# Reading a Nanobody Interface on Ribosomal Protein uL14

The target is large ribosomal subunit protein uL14, possibly one domain of it, and the binder is a nanobody.

Target sequence: MKGLGIKVPRAVSTGTKLTCADNTGARVVQVVSVFGYHGVRRRQPKLGLADIATVSVKKGTPDMRRKLVRAVVIRQKKEIRRPSGLRLSFEDNAVVVVDDKNEPRGTEIKGPVAREVAIRYPRIGSMATIIV

Starting binder sequence: QVQLVESGGGLVQAGGSLRLSCGASGTTSSMFIAGWYRQASGKQRELVASITSSGKTYYADSVKGRFTISRDNAKNTVYLQMNSLKPEDTAVYYCKANIRARSGLYGYWGQGTQVTVSS

Here is the predicted structure of the unmutated complex.
Amino acid sequence: MKGLGIKVPRAVSTGTKLTCADNTGARVVQVVSVFGYHGVRRRQPKLGLADIATVSVKKGTPDMRRKLVRAVVIRQKKEIRRPSGLRLSFEDNAVVVVDDKNEPRGTEIKGPVAREVAIRYPRIGSMATIIV
Amino acid sequence: QVQLVESGGGLVQAGGSLRLSCGASGTTSSMFIAGWYRQASGKQRELVASITSSGKTYYADSVKGRFTISRDNAKNTVYLQMNSLKPEDTAVYYCKANIRARSGLYGYWGQGTQVTVSS
Repeated sequence: MKGLGIKVPRAVSTGTKLTCADNTGARVVQVVSVFGYHGVRRRQPKLGLADIATVSVKKGTPDMRRKLVRAVVIRQKKEIRRPSGLRLSFEDNAVVVVDDKNEPRGTEIKGPVAREVAIRYPRIGSMATIIV
Repeated sequence: QVQLVESGGGLVQAGGSLRLSCGASGTTSSMFIAGWYRQASGKQRELVASITSSGKTYYADSVKGRFTISRDNAKNTVYLQMNSLKPEDTAVYYCKANIRARSGLYGYWGQGTQVTVSS
């Protein structure tokens, strides 16, 4: 008698710094704005797994620094609870850089990718060496 | 050990069709996410198509409308139906799948199968 959805608490807000886990040249990014235009009238200021944000590159290669880029959250420190009753948290809050079609711009992802992200973004899931 | 084995490659004339298969052996665990990559001579390997355990799919723009990825969970197999083949589809095609092992869903690669499309 379990639902098929997952509860993903959103704890990452505007101004939060995140690890960039791909090989685009971005290393540390900061959330500038949240893409949350689904639904009738709500824009959520916080991010969780699989959410999209505009982020500013704070550390990285010279060609990436100070750029605004679009990114998808692949790991979060805030614990999630899966329908099985399993609780899971990651060691960091991490993103990968995507284009305006939400396709990854990098070719590699360092570290694990949350299962929920791989389900929603098959191309990101396909790049993952490990999915948890 | 876990192995992915591709089949169905070969030589085909432009406009023709091929069906690639990729089966997992050495495990009772199903593929969580599976996909096909290709590498043409002198080019970087690119993701062609992928499918999740729930059936959600991705296709590269170059193959949309011509290729279809599907899966048969009972046979632990993923397929790529390639229609309206073009010479630029010539490449080695690799299967990749994430499969349950130890503490996570680990990525495994097949050996590759050659697809050659002649004009």

## The site

Residues are numbered sequentially along each chain shown, so binder numbers need not match antibody numbering schemes. The nanobody sits against helical target residues between Arg115 and Met127, and against loop residues Glu103 and Ala128 to Val132. This surface mixes oily side chains (Ile119, Pro122, Ile131), positive charge (Arg115, Arg123) and exposed backbone that can hydrogen bond.

Structures and outcomes here are all computed; no experiment has tested them. Each candidate is compared with the reference, meaning the best design so far, and replaces it only if predicted to bind better.

## CDR1 and the end of CDR3

### Candidate 1: F32Y with I33F

Problem: Two neighbors in CDR1 change together. In the reference, the binder's Phe32 packs against target Arg115, Ile119 and Ile131, while its Ile33 packs against target Pro122 and Gly125. Describe the binding consequence of F32Y plus I33F.

Solution: Decline, by prediction, so the starting design remains the reference. The model gives no dependable placement for the new side chains, so their contacts stay unknown. Both mutations add bulk, and a likely reason is that this close-packed patch has little room for it.

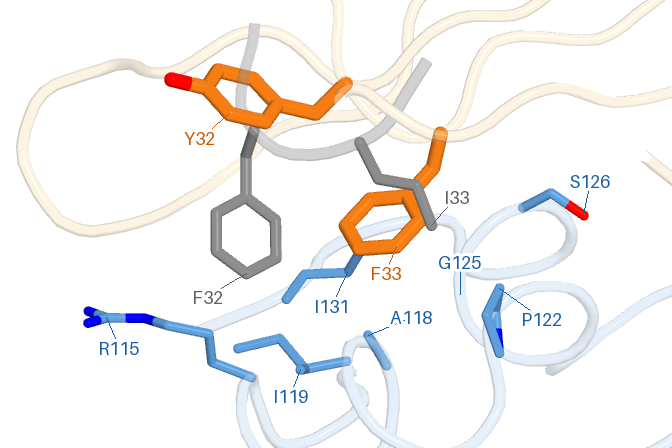
The binder mutations I33F and F32Y, with old side chains in gray, new ones in orange, and target residues including Arg115, Ile119, Pro122 and Ile131 in blue. Each close-up shows one of several predicted models, with close polar atoms joined by dashes; the text goes by what most predictions agree on, which may be fewer bonds.

### Candidate 2: G107D

Problem: Gly107, late in CDR3, has no side chain. It meets the target through a hydrogen bond between its backbone and that of target Thr129. Does G107D leave the binder holding the target better or worse than the reference?

Solution: Far worse, the model predicts, and the reference is unchanged. No trustworthy pose shows what Asp107 touches. Any side chain here is new bulk beside a backbone pairing, and aspartate also brings a negative charge; crowding is the probable problem.

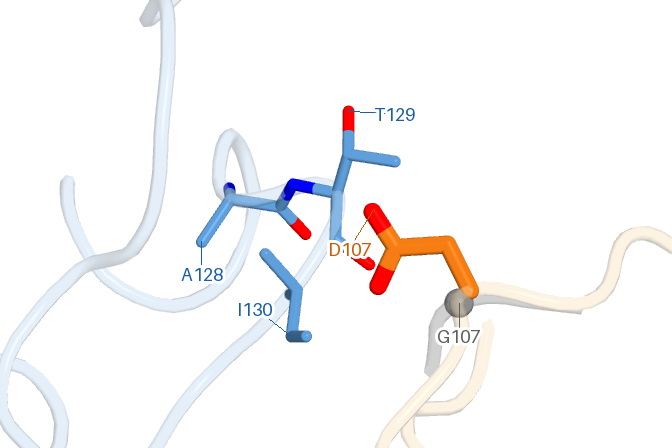
The binder mutation G107D, laid onto the earlier design's pose, near target Ala128, Thr129 and Ile130.

### Candidate 3: I33F with L105T

Problem: I33F appears again, now beside L105T in CDR3. Ile33 packs on target Pro122 and Gly125. Leu105 packs on target Ile131 and also pairs with it backbone to backbone. Identify the impact of the two mutations on binding strength.

Solution: Predicted binding strength drops heavily, and the reference stands. The modelled pose is too uncertain to list new contacts. Threonine is smaller and more polar than leucine, so it probably offers target Ile131 a poorer oily surface, though the pair cannot show how much each mutation contributes.

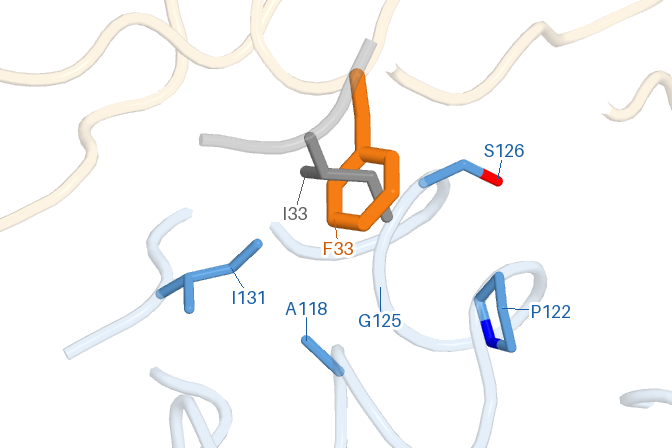
The binder mutation I33F near target Ala118, Pro122, Gly125, Ser126 and Ile131.

## The CDR2 edge and its CDR3 neighbors

### Candidate 4: K56L

Problem: Lys56 lies in CDR2. Its side chain hydrogen bonds to the backbone of target Arg120 and packs on Arg120 and Pro122. Would K56L strengthen how the binder grips the target?

Solution: No, the grip is predicted to weaken, and the reference is kept. Where Leu56 settles is unclear. One plausible reading is that an oily side chain is poorly matched to this edge, next to a charged arginine.

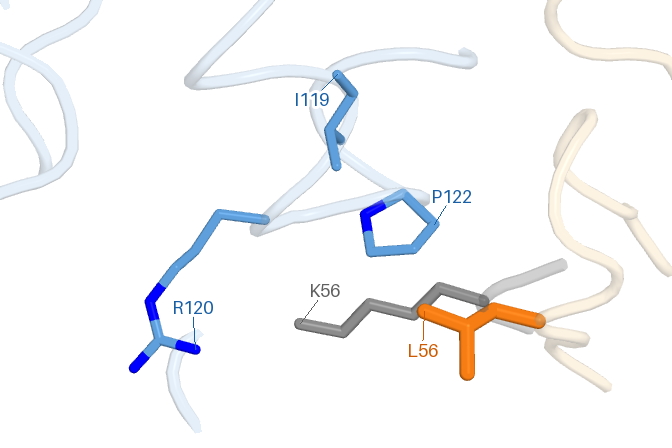
The binder mutation K56L near target Ile119, Arg120 and Pro122.

### Candidate 5: K56M, G104Y and G107T

Problem: Three mutations arrive at once. Lys56 has the Arg120 and Pro122 contacts just described, Gly104 in CDR3 only grazes target Ile131, and Gly107 holds its backbone hydrogen bond to target Thr129. Would swapping the reference for this variant improve the hit?

Solution: No, a large setback is predicted, and the reference does not move. The new contacts cannot be read with confidence. Two glycines gain side chains here, so crowding along CDR3 is a reasonable suspect, but the blame cannot be divided among the three.

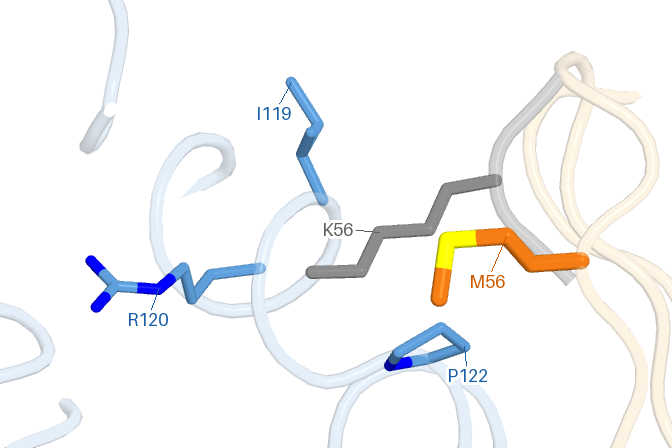
The binder mutation K56M near target Ile119, Arg120 and Pro122.

### Candidate 6: Y58Q, K96Y and G104P

Problem: Tyr58 in CDR2 packs on target Glu103, Pro122 and Arg123 and hydrogen bonds to Arg123. Lys96 in CDR3 reaches the backbone of target Ser126 and Ala128 with side-chain hydrogen bonds. Gly104 lightly touches target Ile131. True or false: changing all three would cost the binder some of its binding.

Solution: True, and the predicted loss is large; the reference carries on. The variant's pose is not reliable enough to describe. Tyrosine lacks lysine's positive charge and flexible reach, which may forfeit the hydrogen bonds at position 96, but the other two mutations could matter as much.

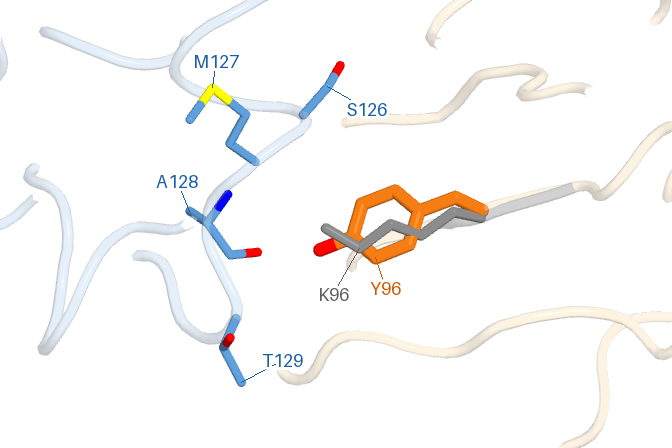
The binder mutation K96Y, laid onto the earlier design's pose, near target Ser126, Met127, Ala128 and Thr129.

## Positions 50 and 105, and their surroundings

### Candidate 7: S50V with L105F

Problem: Ser50 in CDR2 hydrogen bonds to target Ser126. Leu105 packs on target Ile131 and shares a backbone hydrogen bond with it. Describe the binding consequence of S50V plus L105F.

Solution: Improvement, according to the model, and this pair becomes the new reference. Val50 gives up the hydrogen bond but packs on target Pro122 and Ser126. Phe105 keeps both Ile131 contacts and adds packing on Arg115. Elsewhere, the binder's Tyr37 gains a hydrogen bond to Ser126. The larger oily contact area probably helps, though the two mutations are not separated.

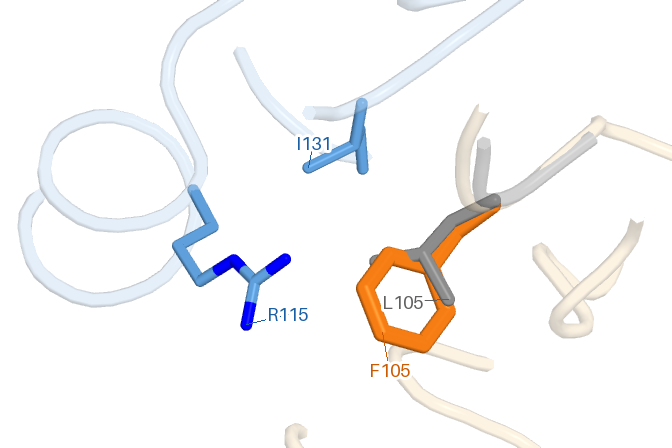
The binder mutation L105F near target Arg115 and Ile131.

### Candidate 8: G107D on the new reference

Problem: The same glycine mutation now meets a binder carrying Val50 and Phe105. Gly107 still pairs by backbone with target Thr129. Does G107D leave binding better or worse than the reference?

Solution: Far worse again, as predicted, so the Val50 and Phe105 design stays. Asp107 has no well-defined contacts. The result matches the earlier one in a changed background, which supports the inference that this spot has no space for a side chain.

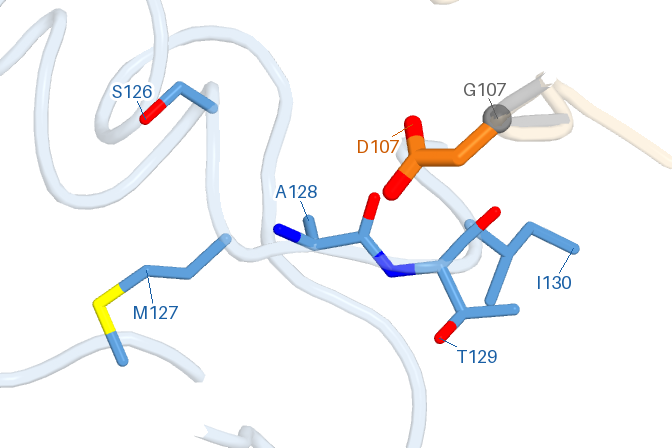
The binder mutation G107D, laid onto the earlier design's pose, near target residues Ser126 to Ile130.

### Candidate 9: Y58I with F105P

Problem: In the current reference, Tyr58 hydrogen bonds to and packs on target Glu103 and Arg123. Phe105 packs on target Arg115 and Ile131 and keeps its backbone hydrogen bond to Ile131. Identify the impact of Y58I plus F105P on binding strength.

Solution: Binding strength is expected to fall sharply, and the reference holds its place. The model leaves the new contacts unresolved. Isoleucine's side chain cannot hydrogen bond, and proline lacks an aromatic ring, so both sites probably lose something; their shares are unknown.

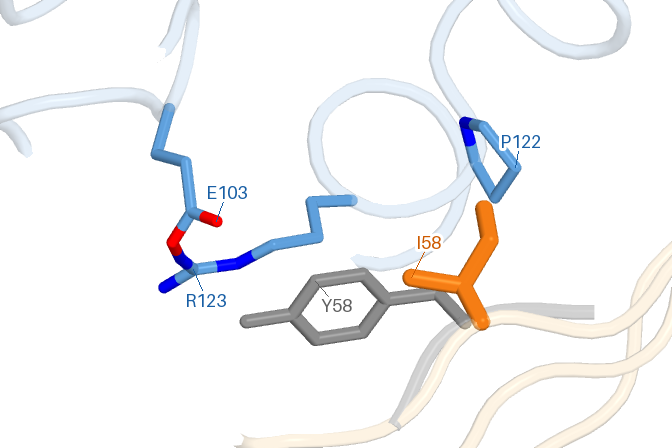
The binder mutation Y58I, laid onto the earlier design's pose, near target Glu103, Pro122 and Arg123.

### Candidate 10: Y58L with F105G

Problem: The same two positions change again. Tyr58 serves target Glu103 and Arg123, and Phe105 serves Arg115 and Ile131. Would Y58L plus F105G strengthen the binder's grip?

Solution: No, the grip is predicted to weaken greatly, and the reference is retained. Contacts for Leu58 and Gly105 cannot be assigned. Glycine removes the whole side chain that covered Arg115 and Ile131, a likely cost, while leucine has no polar group for Glu103 or Arg123.

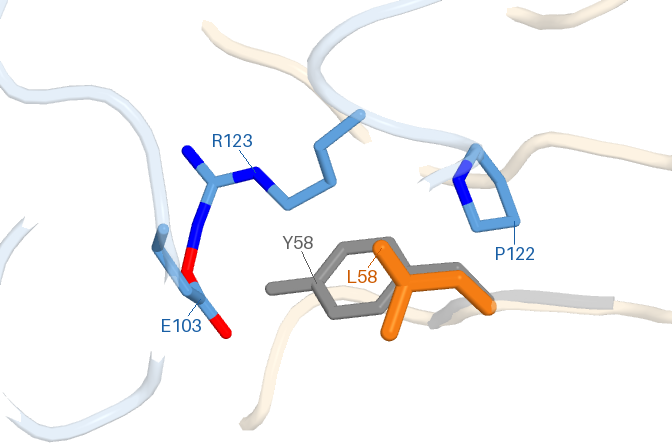
The binder mutation Y58L, laid onto the earlier design's pose, near target Glu103, Pro122 and Arg123.

### Candidate 11: K96L with G104D

Problem: Lys96 still hydrogen bonds through its side chain to the backbone of target Ser126 and Ala128, and Gly104 makes only slight contact with Ile131. Would swapping the reference for K96L plus G104D improve the hit?

Solution: No, it is a severe setback by prediction, and the reference remains. There is no firm picture of the new side chains. Leucine cannot make lysine's hydrogen bonds, which probably hurts, but the new negative charge at position 104 may also contribute.

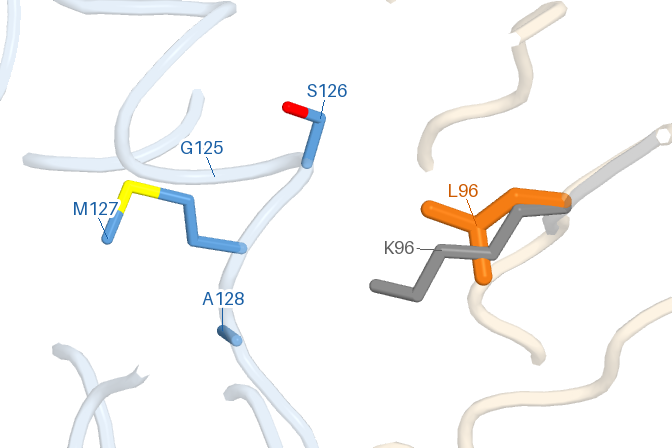
The binder mutation K96L, laid onto the earlier design's pose, near target Gly125, Ser126, Met127 and Ala128.

### Candidate 12: V50K, K56V and F105W

Problem: Val50 packs on target Pro122 and Ser126. Lys56 hydrogen bonds to the backbone of Arg120 and packs on Pro122, though its charge also sits close to Arg120's like charge. Phe105 packs on Arg115 and Ile131. True or false: this triple mutation would cost the binder some of its binding.

Solution: True, with a large predicted loss, so the reference is untouched. The variant's contacts are not dependable. Putting a charged lysine where valine met oily Pro122 is one likely fault, but the combination does not reveal whether tryptophan at 105 or valine at 56 is harmful.

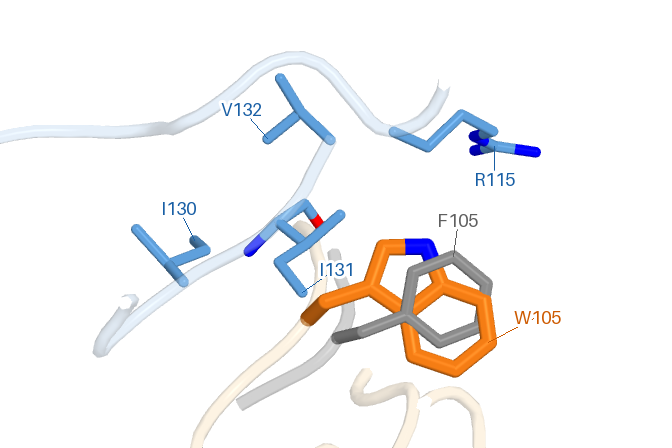
The binder mutation F105W, laid onto the earlier design's pose, near target Arg115, Ile130, Ile131 and Val132.

## Position 33 on its own

### Candidate 13: I33F

Problem: I33F now stands alone, on the reference with Val50 and Phe105. Ile33 packs on target Gly125 here. Describe the binding consequence.

Solution: Decline, the model suggests, and Ile33 stays in the reference. Phe33 actually touches more of the target, packing on Ala118, Pro122, Gly125 and Ile131, but Lys56 loses its hydrogen bond to the Arg120 backbone. The larger ring perhaps fits only by disturbing its surroundings.

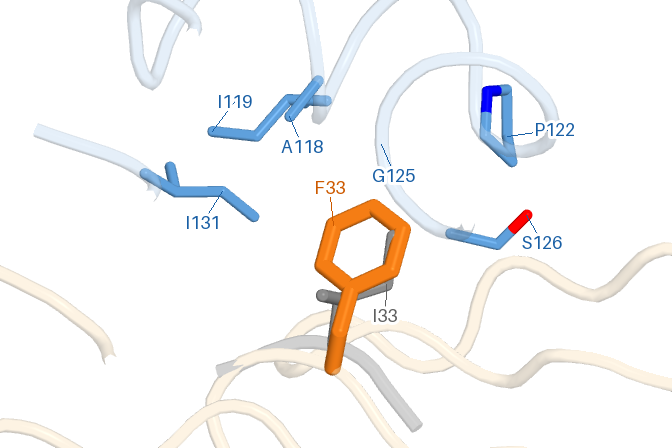
The binder mutation I33F near target Ala118, Ile119, Pro122, Gly125, Ser126 and Ile131.

### Candidate 14: I33V

Problem: The same isoleucine, resting on target Gly125, becomes valine, which is slightly smaller and just as oily. Does I33V leave the binder better or worse than the reference?

Solution: Better, by prediction, and Val33 joins the reference. It packs on target Ser126 and Ile131. A compact oily side chain probably suits this tight spot, and because the mutation is alone, the predicted gain belongs to it.

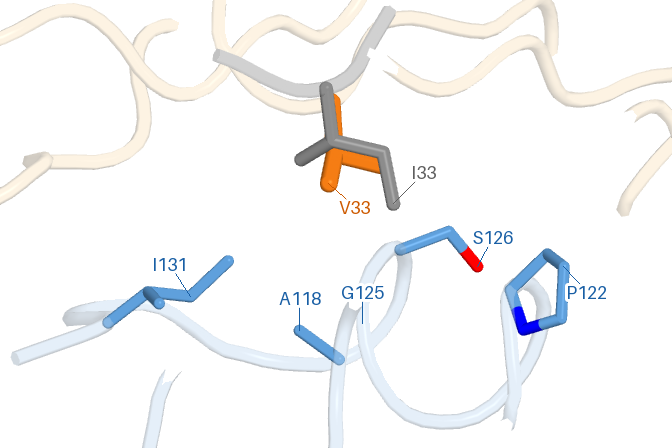
The binder mutation I33V near target Ala118, Pro122, Gly125, Ser126 and Ile131.

## The base of CDR3 and the turn of CDR2

### Candidate 15: K96S with S103A

Problem: Lys96 makes its two side-chain hydrogen bonds to the backbone of target Ser126 and Ala128. Ser103, also in CDR3, has only marginal contact with target Val132. Identify the impact of K96S plus S103A on binding strength.

Solution: Binding strength is predicted to decrease greatly, and the reference persists. The new arrangement cannot be trusted in detail. Serine is much shorter than lysine and uncharged, so it probably cannot replace those hydrogen bonds. S103A is not tested separately.

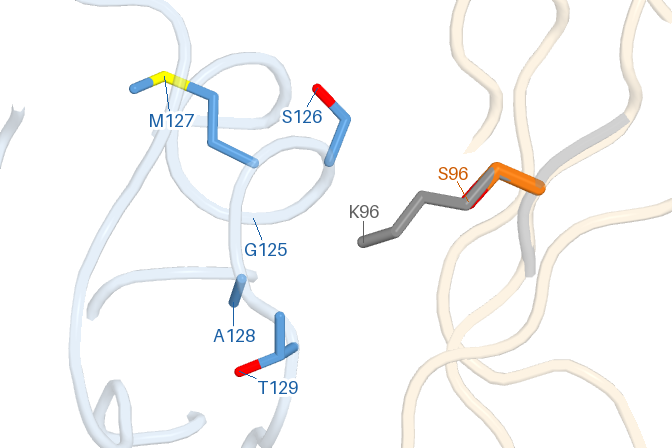
The binder mutation K96S, laid onto the earlier design's pose, near target residues Gly125 to Thr129.

### Candidate 16: F32L, S54T and K56G

Problem: Phe32 packs on target Arg115, Ile119 and Ile131. Ser54 in CDR2 has no lasting target contact. Lys56 hydrogen bonds to the Arg120 backbone and packs on Pro122. Would these three mutations together strengthen the grip?

Solution: Yes, the model predicts stronger binding, and all three enter the reference. Leu32 keeps every contact of Phe32, Thr54 now packs on Ile119, and Gly56 is left with little more than a brush against Pro122. Binder Thr52 also packs on Ile119, and Asn98 gains a side-chain hydrogen bond to the Thr129 backbone. Added oily contact around Ile119 may explain the gain, but no single mutation can claim it.

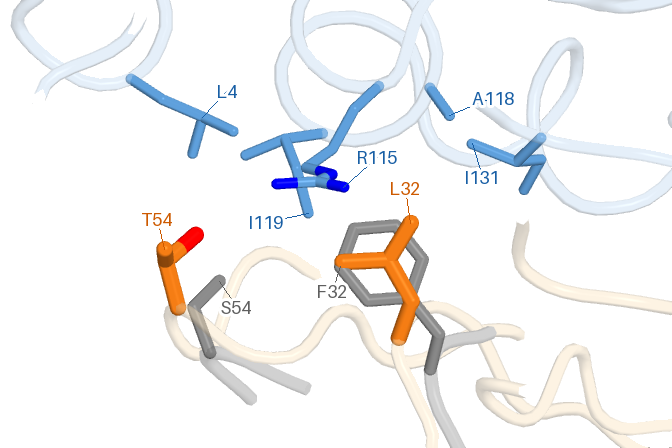
The binder mutations F32L and S54T near target Leu4, Arg115, Ala118, Ile119 and Ile131.

### Candidate 17: V50I with R100K

Problem: Val50 packs on target Pro122 and Ser126. Arg100 in CDR3 sits near target Arg115, which carries the same charge. Would swapping the reference for V50I plus R100K improve the hit?

Solution: No, a setback is predicted, and the reference keeps Val50 and Arg100. Ile50 adds packing on Arg123, Val33 adds packing on Ala118, and Lys100 has no lasting target contact. Asn98, however, loses its hydrogen bond to the Thr129 backbone. That loss may matter, but the contacts do not settle the cause.

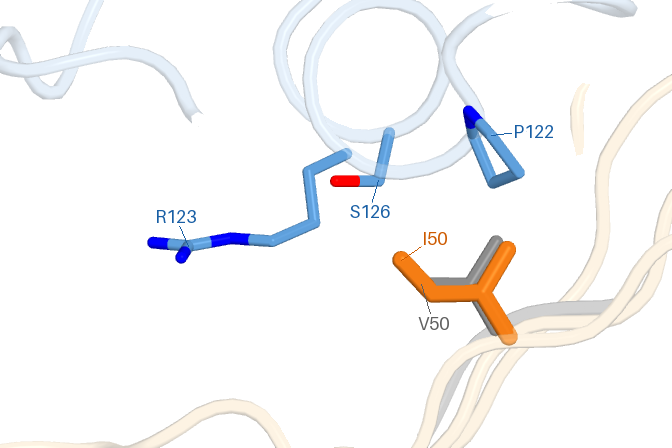
The binder mutation V50I near target Pro122, Arg123 and Ser126.

## The finished interface

The best design overall is the one set by F32L, S54T and K56G, which also carries I33V, S50V and L105F. It is predicted to bind far better than the starting design, with a confidently modelled interface.

Final binder sequence: QVQLVESGGGLVQAGGSLRLSCGASGTTSSMLVAGWYRQASGKQRELVAVITSTGGTYYADSVKGRFTISRDNAKNTVYLQMNSLKPEDTAVYYCKANIRARSGFYGYWGQGTQVTVSS

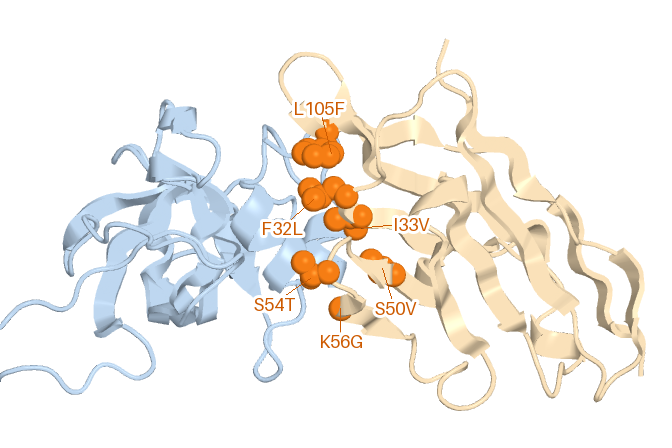
The whole final complex, with the target in pale blue, the binder in pale orange, and the side chains that differ from the start as orange spheres.

## What this target wants from a binder

The predictions favor compact, oily side chains in CDR1. Valine at position 33 is the clearest case, since it beats isoleucine alone while phenylalanine alone does worse. Leucine at 32 keeps the contacts with Arg115, Ile119 and Ile131, though its benefit is never isolated.

In CDR2, valine at 50 suits Pro122 and Ser126, and threonine at 54 reaches Ile119; both come from successful combinations. Lysine at 50 appears only in a losing one. Position 56 does not need its lysine, because glycine appears there in the best design, but leucine alone is unfavorable. Tyr58 is worth keeping beside Glu103 and Arg123: every group that replaces it fares far worse, though always with another mutation present.

In CDR3, Gly107 is best left bare next to Thr129, as aspartate alone does badly in two backgrounds. Lys96 is best kept for the backbone of Ser126 and Ala128; leucine, serine and tyrosine all appear in much weaker combinations. Phenylalanine at 105 covers Arg115 and Ile131, while threonine, proline, glycine and tryptophan there appear only in losing groups. Asn98, never mutated here, adds hydrogen bonds to the backbone of Ala128 and Thr129.

The main things to avoid are bulk at 33, any side chain at 107 and the loss of lysine at 96. Positions 100 and 104 remain open questions, since neither is changed alone.